# Building a nanobody against a bacterial A/B barrel protein, edit by edit

The target is a stress-response A/B barrel domain-containing protein from Verrucomicrobiota, a phylum of bacteria. The sequence used may be one domain of it.

Target sequence: MIHNVYFWLKKEVTAEQRATFESELKLLPKISYLASGAVGKPAATEARPVTDHSFDYSLSLTFKTMAEHVFYQGDCPDHKRFVDKCKPLFEKVIVYDTEELA

The site is a mostly helical surface running from M66 to D78, bordered by loop residues I31, S32, Y33, K64 and T65. F71 sits among other nonpolar residues (M66, A67, V70 and P77), while E68, D75 and D78 add negative charge and K64 a positive one.

The binder is a nanobody, a single antibody domain that reaches its target mainly through three loops, CDR1 to CDR3. Numbering here simply counts along each chain.

Starting binder sequence: QVQLQESGGGLVQAGGSLRLSCAAAGRLSSIEVFGWFRQAPGKEREFVGTMFVKTEAAYYADSVKGRFIISRDNAKNTVYLQMNSLKPEDTAVYYCAATDTFTFTSEHFQYWGQGTQVTVSS

Structure prediction before any mutation:
């Protein structure tokens, strides 16, 4: 399953806080039980009615099974660290969890 | 539905090794995740490591990574914690934990053993 997250940071976030957010976000793809992971920001693609460039950062994590995703959300120290350090900076977060089409 | 029993704790010298066992009984085919936790006196329970049954992947806390190894004996329904290069800081009661398919929507481990004491002397 693929866990896709888009972050909007608060307007008052300082440059130092943004740098901290980026450094912490980059650690998540390194979690050992993931199948894959990537972090990003809006790409310079054409502005279209269906294109949303308004987010600040993105996270894409692929889990091998639902068990790893449940552990990630509930008990994973790397995830808890990210939430503890970064959640105060969030204005809005949108999650799109997807299952592969057979 | 699932019962867990730890064994193999004891006193060991710093730099030594110890292997803990966690025997599982009950609805074993439904177990999705095993975990190891520890608690030193006066401290909060601390994550040590986990093993995902389907993928057999293991994940470790930074404080034990490279020293501790989680393994499983499928025939005996037993999970092990091999603890190498032990330090006095590893002194704690060690707990085995599990979650199954019936509690899979929970974000936390539901089944816990009674714990086994590990004491590492300097």

Every structure and every verdict on binding below was computed, not measured. Each design was compared with the baseline, the best design so far, and replaced it only if predicted to bind better.

## 1. V33I, Y59Q, H108N

Annotation for V33I, Y59Q and H108N together: strongly affinity-reducing, as predicted. The baseline stayed as it was.

In the baseline, Y59 in CDR2 lay against the target's Y33, F71, C76, P77 and D78, and hydrogen-bonded to D78, including its backbone. H108 in CDR3 rested on G74 and bonded to D75, while V33 in CDR1 only brushed A67. With the edits, the model no longer placed the binder reliably. Glutamine is polar but has no aromatic ring, which may have cost much of the Y59 contact, though three edits changed at once.

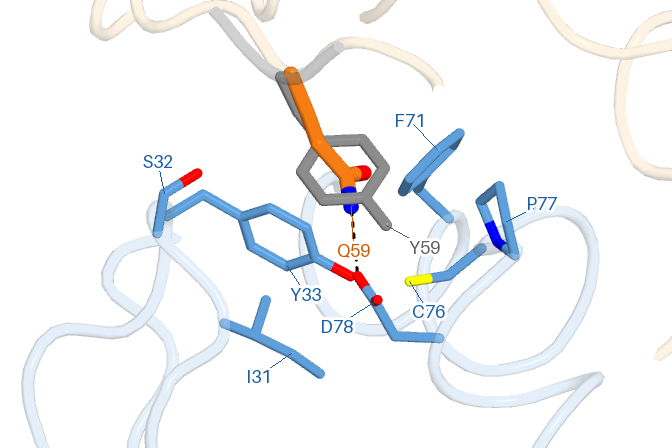
Close-up of Y59Q beside target residues Y33, F71, C76, P77 and D78, with the old side chain gray, the new one orange and the target blue. These views use one predicted model apiece and draw its polar contacts as dashes; some don't hold up in repeat predictions, and the text doesn't count them.

## 2. T55S, A58T

If the binder is given T55S and A58T, it will likely bind the target better. This design became the baseline.

Both positions are in CDR2. S55 kept what T55 had, contact with K64 and a hydrogen bond to E68, as expected from two small side chains that each carry a hydroxyl. A58 had only grazed S32; T58 formed a hydrogen bond to it through the binder's backbone, not the new side chain. Nearby, A57 settled on Y33 and Y59 added I31. The contacts suggest a closer fit of CDR2, but don't say which edit produced it.

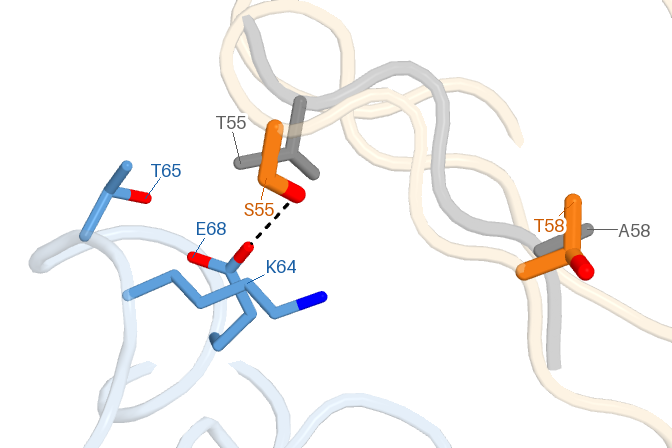
Close-up of T55S and A58T near target residues K64, T65 and E68.

## 3. F102L, S106A, H108K

The predicted affinity of the F102L, S106A, H108K variant, set against the baseline, came out behind. None of the three was kept.

All three sit in CDR3. F102 had made no lasting contact, whereas L102 reached M66, A67 and V70. K108 formed a salt bridge with D75, rested on it and bonded to the backbone of G74, where H108 had only touched D75 lightly. S106 lost a faint contact with V70. On paper the interface gained, so the contacts don't explain the lower ranking. An added salt bridge is no guarantee of a better prediction.

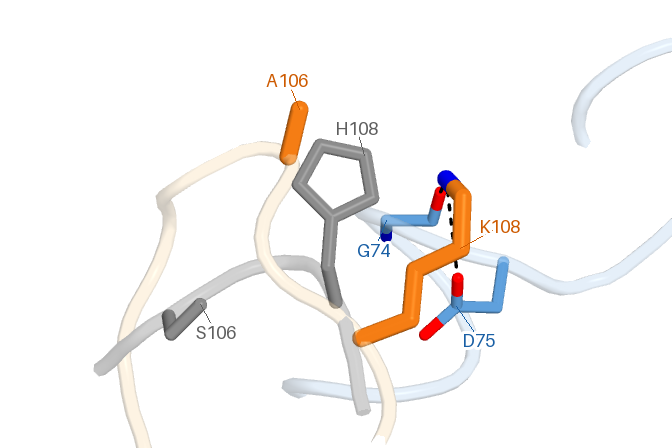
Close-up of H108K and S106A near target residues G74 and D75.

## 4. D100T, F102L, T105K

Annotation for D100T, F102L and T105K: affinity-enhancing, as predicted. All three edits, again in CDR3, were carried into the new baseline.

L102 once more lay against M66, A67 and V70, a nonpolar side chain on a largely nonpolar patch. K105 came lightly into contact with D75, and T100, like D100 before it, touched nothing consistently. F104 now also reached H69 and Q73, and the backbone of E107 hydrogen-bonded to D75. The leucine contact probably helped, but F102L had also been part of the losing set in design 3, so the company it keeps matters.

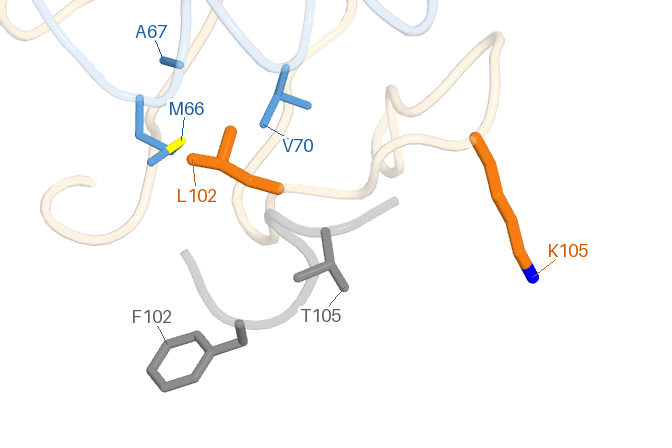
Close-up of F102L and T105K near target residues M66, A67 and V70, with the old binder laid onto the new pose.

## 5. E32L, Y59W

If the binder is given E32L and Y59W, it will likely bind the target much worse. The baseline held.

E32 in CDR1 had only a glancing contact with A67. Y59 was far busier, touching I31, Y33, F71, C76, P77 and D78 and hydrogen-bonding to D78. The edited binder had no dependable predicted position. Tryptophan keeps an aromatic surface but is larger and lacks tyrosine's hydroxyl, so a poorer fit at 59 is a reasonable suspicion. The joint edit can't confirm it.

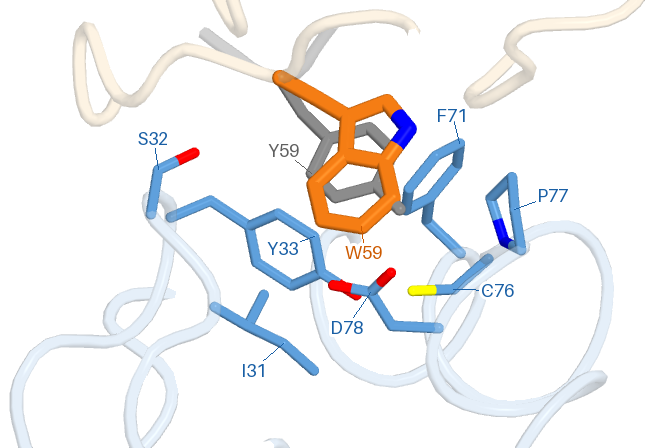
Close-up of Y59W beside target residues I31, Y33, F71, C76, P77 and D78.

## 6. F34M, V53W, S106A

The predicted affinity of the F34M, V53W, S106A variant, set against the baseline, came out behind. The edits were dropped.

Neither F34 in CDR1 nor V53 in CDR2 had a stable contact with the target, and their replacements found none. The only direct change was at S106 in CDR3, whose light touch on G74 and D75 disappeared with alanine. That is a small loss, and the contacts alone don't account for the result.

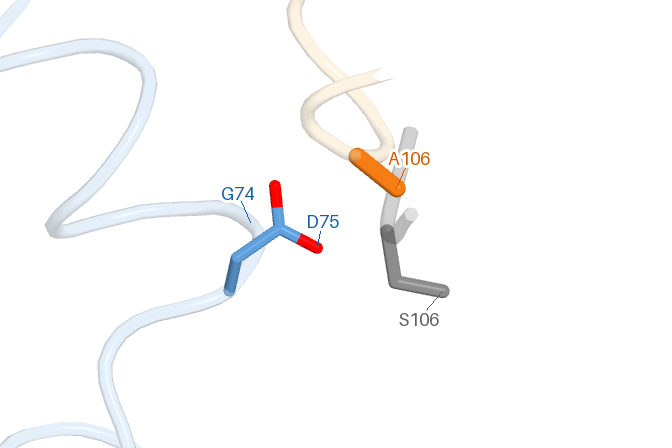
Close-up of S106A near target residues G74 and D75.

## 7. L102A, S106G

Annotation for L102A and S106G: affinity-reducing, as predicted. The baseline was unchanged.

L102 had covered M66, A67 and V70, but A102 held on to V70 alone. G106 lost the faint contacts of S106 with G74 and D75. Two hydrogen bonds to D75 also vanished, one from the backbone of E107 and one from H108. Alanine's short side chain probably left part of the nonpolar patch uncovered, though S106G may have contributed to the other losses.

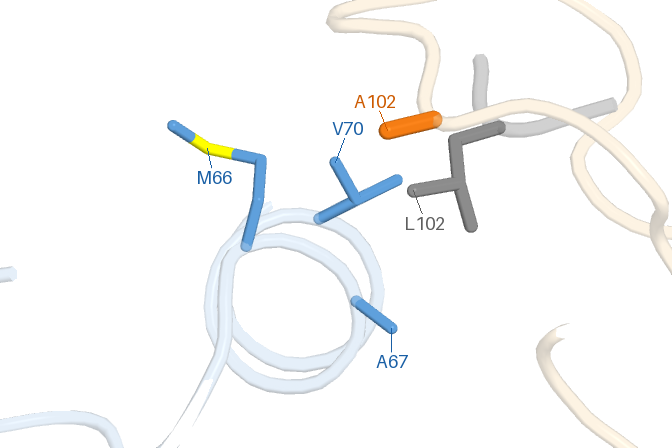
Close-up of L102A near target residues M66, A67 and V70.

## 8. F52M, S55D, F104G

If the binder is given F52M, S55D and F104G, it will likely bind the target much worse. The baseline remained in place.

F52 in CDR2 had spread over Y33, A67, E68 and F71, S55 had touched K64 and bonded to E68, and F104 in CDR3 had rested on H69, V70 and Q73. The model lost confidence in where the variant sat. Two aromatic rings were gone, and D55 put a negative charge near E68. Any of these could have hurt, and the design can't separate them.

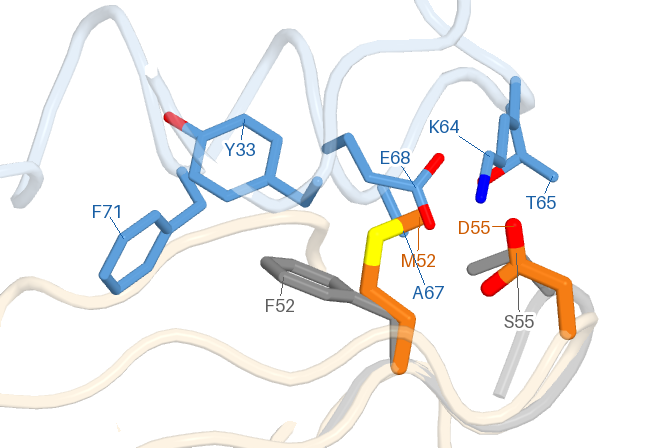
Close-up of F52M and S55D near target residues Y33, K64, A67, E68 and F71, with the variant laid onto the earlier design's pose.

## 9. E32I, F52Y, T58N

The predicted affinity of the E32I, F52Y, T58N variant, set against the baseline, came out far behind, and it was set aside.

F52Y kept the aromatic ring and added a hydroxyl. The baseline's F52 lay on Y33, A67, E68 and F71, and that extra polar group may have been unwelcome on such a largely nonpolar surface. But E32, which touched A67 lightly, and T58, whose backbone bonded to S32, changed too. No trustworthy placement emerged, so the cause stays open.

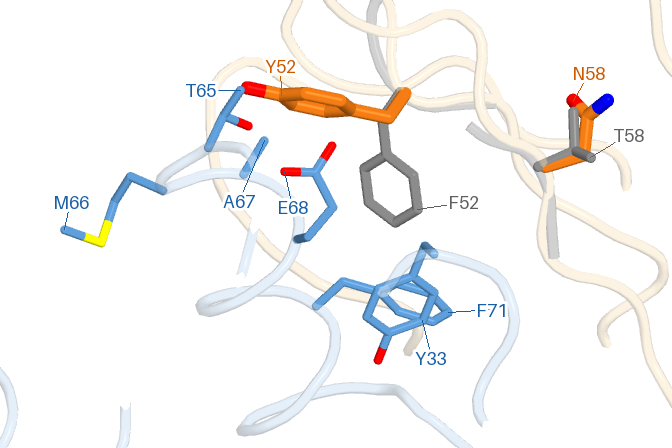
Close-up of F52Y and T58N near target residues Y33, A67, E68 and F71, with the variant laid onto the earlier design's pose.

## 10. F52L, A57V

Annotation for F52L and A57V: strongly affinity-reducing, as predicted. Neither edit was adopted.

Both residues belong to CDR2. F52 covered Y33, A67, E68 and F71, and A57 sat against Y33. Leucine is nonpolar like phenylalanine but has no flat ring, so it may have matched the aromatic neighbors Y33 and F71 less well. Valine is bulkier than alanine and could have crowded position 57. The predicted pose was unreliable, leaving the two effects tangled.

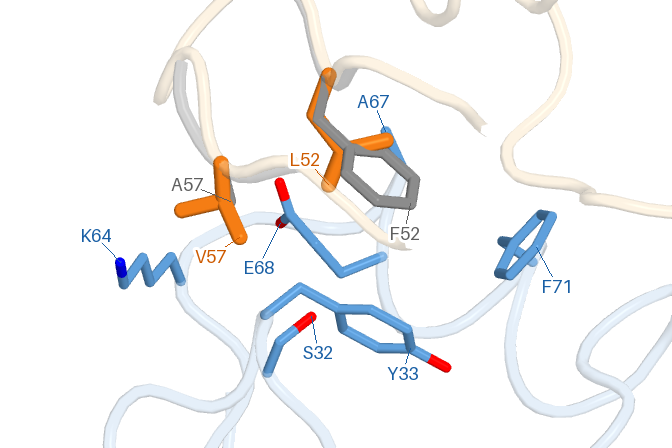
Close-up of F52L and A57V near target residues Y33, A67, E68 and F71, with the variant laid onto the earlier design's pose.

## 11. L102V, T103M

If the binder is given L102V and T103M, it will likely bind the target worse. The baseline carried on.

V102 barely met V70, where L102 had also covered M66 and A67. T103's slight touch on V70 was lost with methionine. F104 let go of Q73, and the backbone bond from E107 to D75 disappeared. Valine is nonpolar but shorter than leucine, which probably explains the reduced reach at 102.

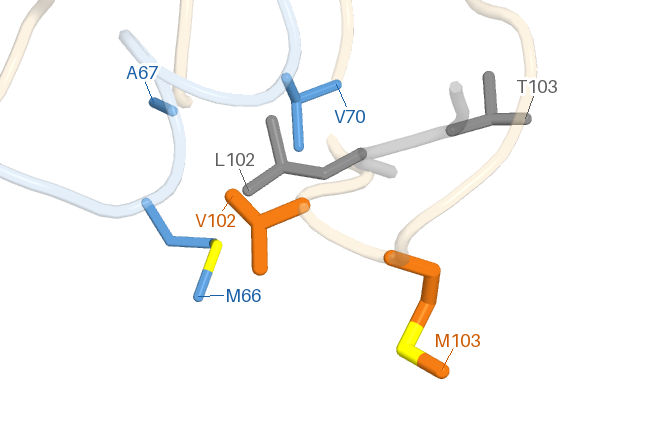
Close-up of L102V and T103M near target residues M66, A67 and V70.

## 12. E32A, S106I, E107H

The predicted affinity of the E32A, S106I, E107H variant, set against the baseline, came out far behind. The baseline was kept.

The contacts at stake looked modest: E32 against A67, S106 against G74 and D75, and a backbone hydrogen bond from E107 to D75. Even so, the model couldn't settle on a binding position. The old contacts don't explain so large a drop, and none of the three edits can be singled out.

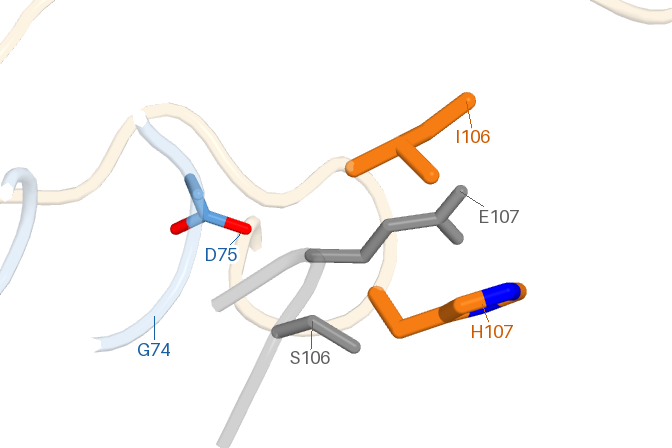
Close-up of S106I and E107H near target residues G74 and D75, with the variant laid onto the earlier design's pose.

## 13. F52E, F104H, E107L

Annotation for F52E, F104H and E107L: strongly affinity-reducing, as predicted. The edits went no further.

F52 had rested on Y33, A67, E68 and F71, and F104 on H69, V70 and Q73. Glutamate put a negative charge where a nonpolar ring had been, close to the target's own E68, a likely source of trouble. Histidine is more polar than phenylalanine, and E107L may have disturbed the backbone bond to D75. With no firm pose, their shares can't be divided.

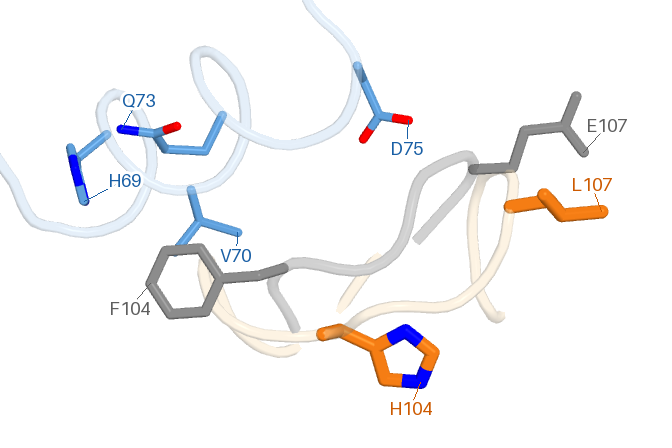
Close-up of F104H and E107L near target residues H69, V70, Q73 and D75, with the variant laid onto the earlier design's pose.

## 14. Y59F, S106D

If the binder is given Y59F and S106D, it will likely bind the target much worse. The baseline stood.

Y59F removes only a hydroxyl. The ring that had lain against I31, Y33, F71, C76, P77 and D78 was still available, but the hydrogen bonds to D78 were not. That loss may matter, though S106D also brought a negative charge close to D75. The binder's predicted position became uncertain, and either edit could be responsible.

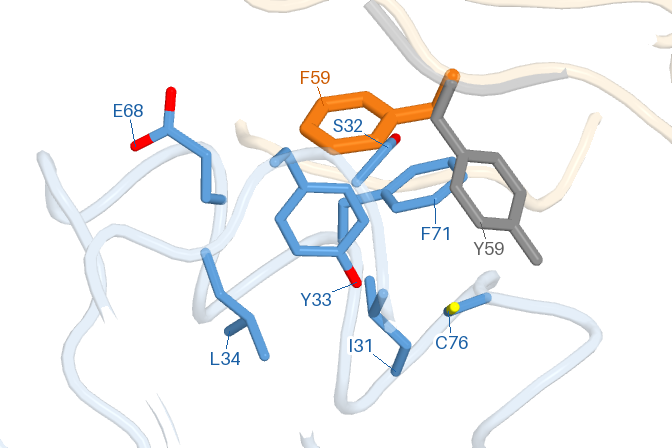
Close-up of Y59F near target residues I31, Y33, F71 and C76, with the variant laid onto the earlier design's pose.

## 15. S55K, Y59K, F104L

The predicted affinity of the S55K, Y59K, F104L variant, set against the baseline, came out far behind. It was not carried forward.

All three positions had been in use: S55 at K64 and E68, Y59 across the surface from I31 to D78, and F104 on H69, V70 and Q73. The edits removed two aromatic rings and set K55 near the like-charged K64. A weaker fit is easy to imagine, and the model found no convincing pose, but the blame can't be assigned.

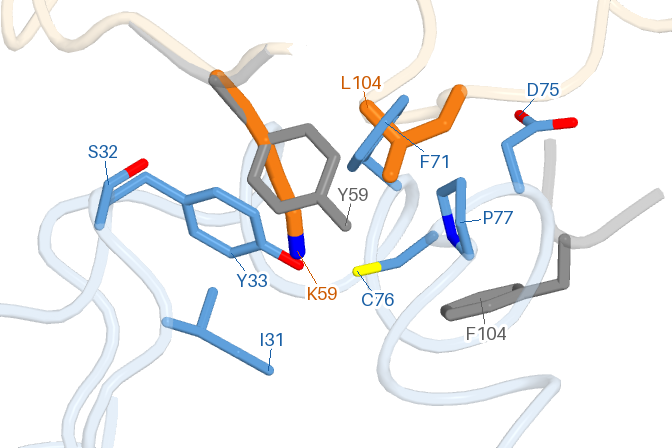
Close-up of Y59K and F104L near target residues I31, Y33, F71, C76 and P77, with the variant laid onto the earlier design's pose.

## 16. T103V, E107K

Annotation for T103V and E107K: affinity-neutral, as predicted. With no gain, the baseline stayed.

V103 touched V70 as lightly as T103 had. K107 lost the backbone hydrogen bond to D75, while H108 picked up contact with V70. The gain may have offset the loss. In this pairing, at least, the bond from position 107 seemed dispensable.

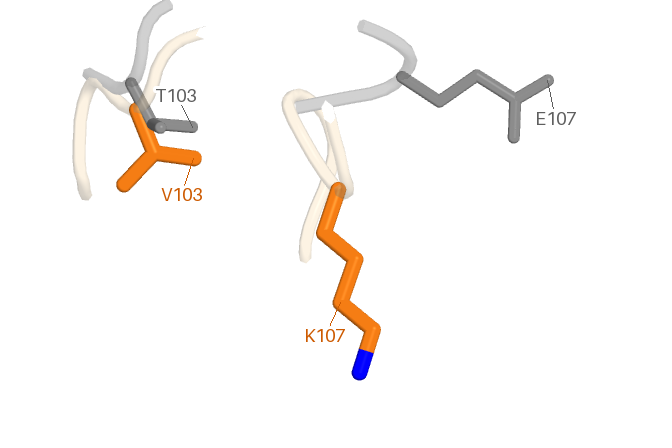
Close-up of E107K and T103V, with the old binder laid onto the new pose and no target residue close enough to be drawn.

## 17. Y59K, T103A

If the binder is given Y59K and T103A, it will likely bind the target much worse. Both edits were discarded.

T103 had made only slight contact with V70, whereas Y59 was among the most connected residues in the interface. Lysine's positive charge might seem suited to D78, but it has no ring to cover F71, Y33 and P77, which may be why charge wasn't enough. The pose was again uncertain, and T103A can't be fully excluded.

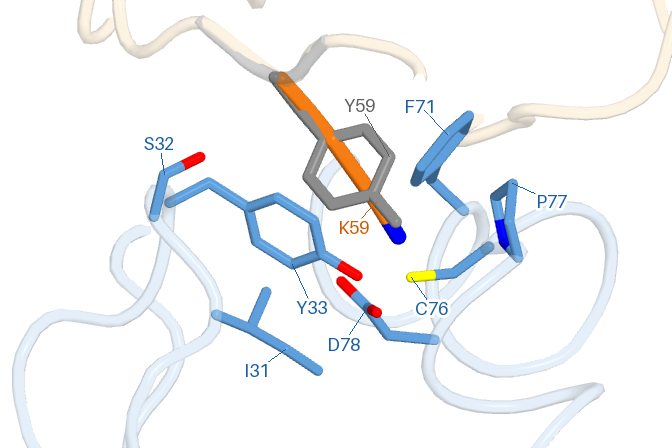
Close-up of Y59K near target residues I31, Y33, F71, C76, P77 and D78, with the variant laid onto the earlier design's pose.

## 18. F52N, A57V, T103I

The predicted affinity of the F52N, A57V, T103I variant, set against the baseline, came out far behind, so the baseline survived.

Asparagine is small and polar, a poor stand-in for the ring that had covered Y33, A67, E68 and F71. A57 had also rested on Y33, and T103 had lightly met V70. The model gave no secure placement. The loss at 52 is a plausible contributor, but not an isolated one.

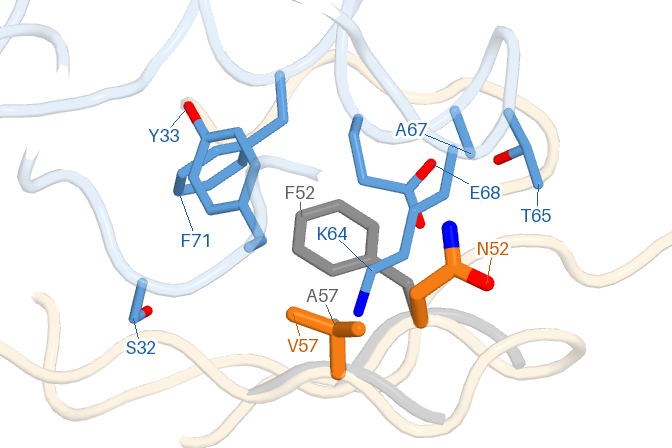
Close-up of F52N and A57V near target residues Y33, A67, E68 and F71, with the variant laid onto the earlier design's pose.

## 19. L102N, F104I, S106T

Annotation for L102N, F104I and S106T: strongly affinity-reducing, as predicted. The baseline was retained.

None of the three new side chains kept a lasting contact. That gave up L102's hold on M66, A67 and V70, F104's on H69, V70 and Q73, and S106's light touch on G74 and D75. The hydrogen bonds to D75 from H108 and the E107 backbone went too. Polar asparagine probably suited the nonpolar patch poorly, but the edits fell together.

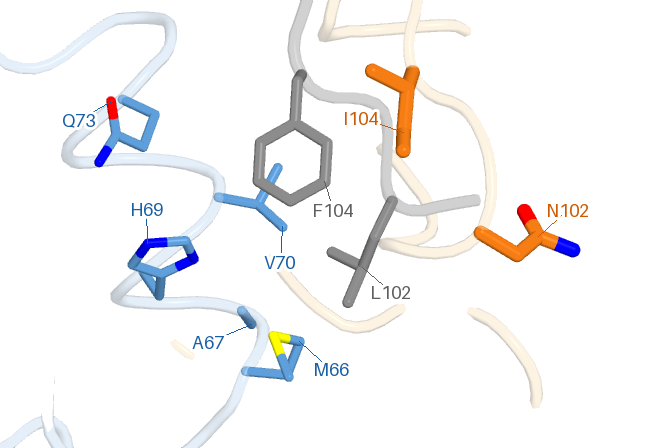
Close-up of F104I and L102N near target residues M66, A67, H69, V70 and Q73.

## The final design

The best design was the one from design 4, which combined T55S, A58T, D100T, F102L and T105K. It was predicted to bind far better than the starting binder, with a confident modelled interface.

Final binder sequence: QVQLQESGGGLVQAGGSLRLSCAAAGRLSSIEVFGWFRQAPGKEREFVGTMFVKSEATYYADSVKGRFIISRDNAKNTVYLQMNSLKPEDTAVYYCAATTTLTFKSEHFQYWGQGTQVTVSS

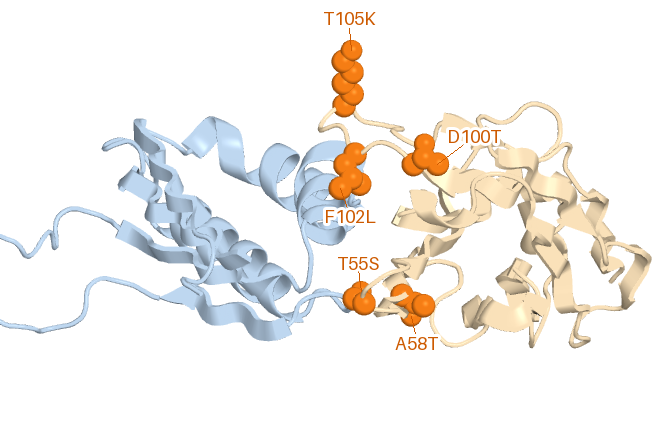
The whole final complex, with the target pale blue, the binder pale orange and the side chains that differ from the start shown as orange spheres.

## What this target wants from a binder

The predictions favor a binder that lays aromatic and nonpolar side chains over the helical surface around F71 and adds polar contacts at its edges.

In CDR2, keep Y59 and F52. Glutamine, tryptophan, phenylalanine and lysine at 59 all appeared in much weaker designs, which fits a need for both a ring and a hydroxyl. At 52, methionine, tyrosine, leucine, glutamate and asparagine did no better, pointing to a plain phenylalanine ring. Every one of these edits had company, so the pattern is suggestive, not proven. At 55, a small hydroxyl side chain suits K64 and E68, while either charge came with large losses. Threonine at 58 was part of a gain, and valine at 57 appeared only in poor designs.

In CDR3, leucine at 102 suits M66, A67 and V70. Shorter alanine and valine and polar asparagine all accompanied losses. Keep F104, since glycine, histidine, leucine and isoleucine all came with large drops, and keep H108 for D75. S106 is best left alone: every design that changed it ranked lower, though the contacts don't show why. Position 107 may be more forgiving, as lysine there came out even alongside T103V.

Above all, avoid trading the central rings for charge or small polar groups, and don't count on a new salt bridge to D75 to raise the predicted affinity by itself.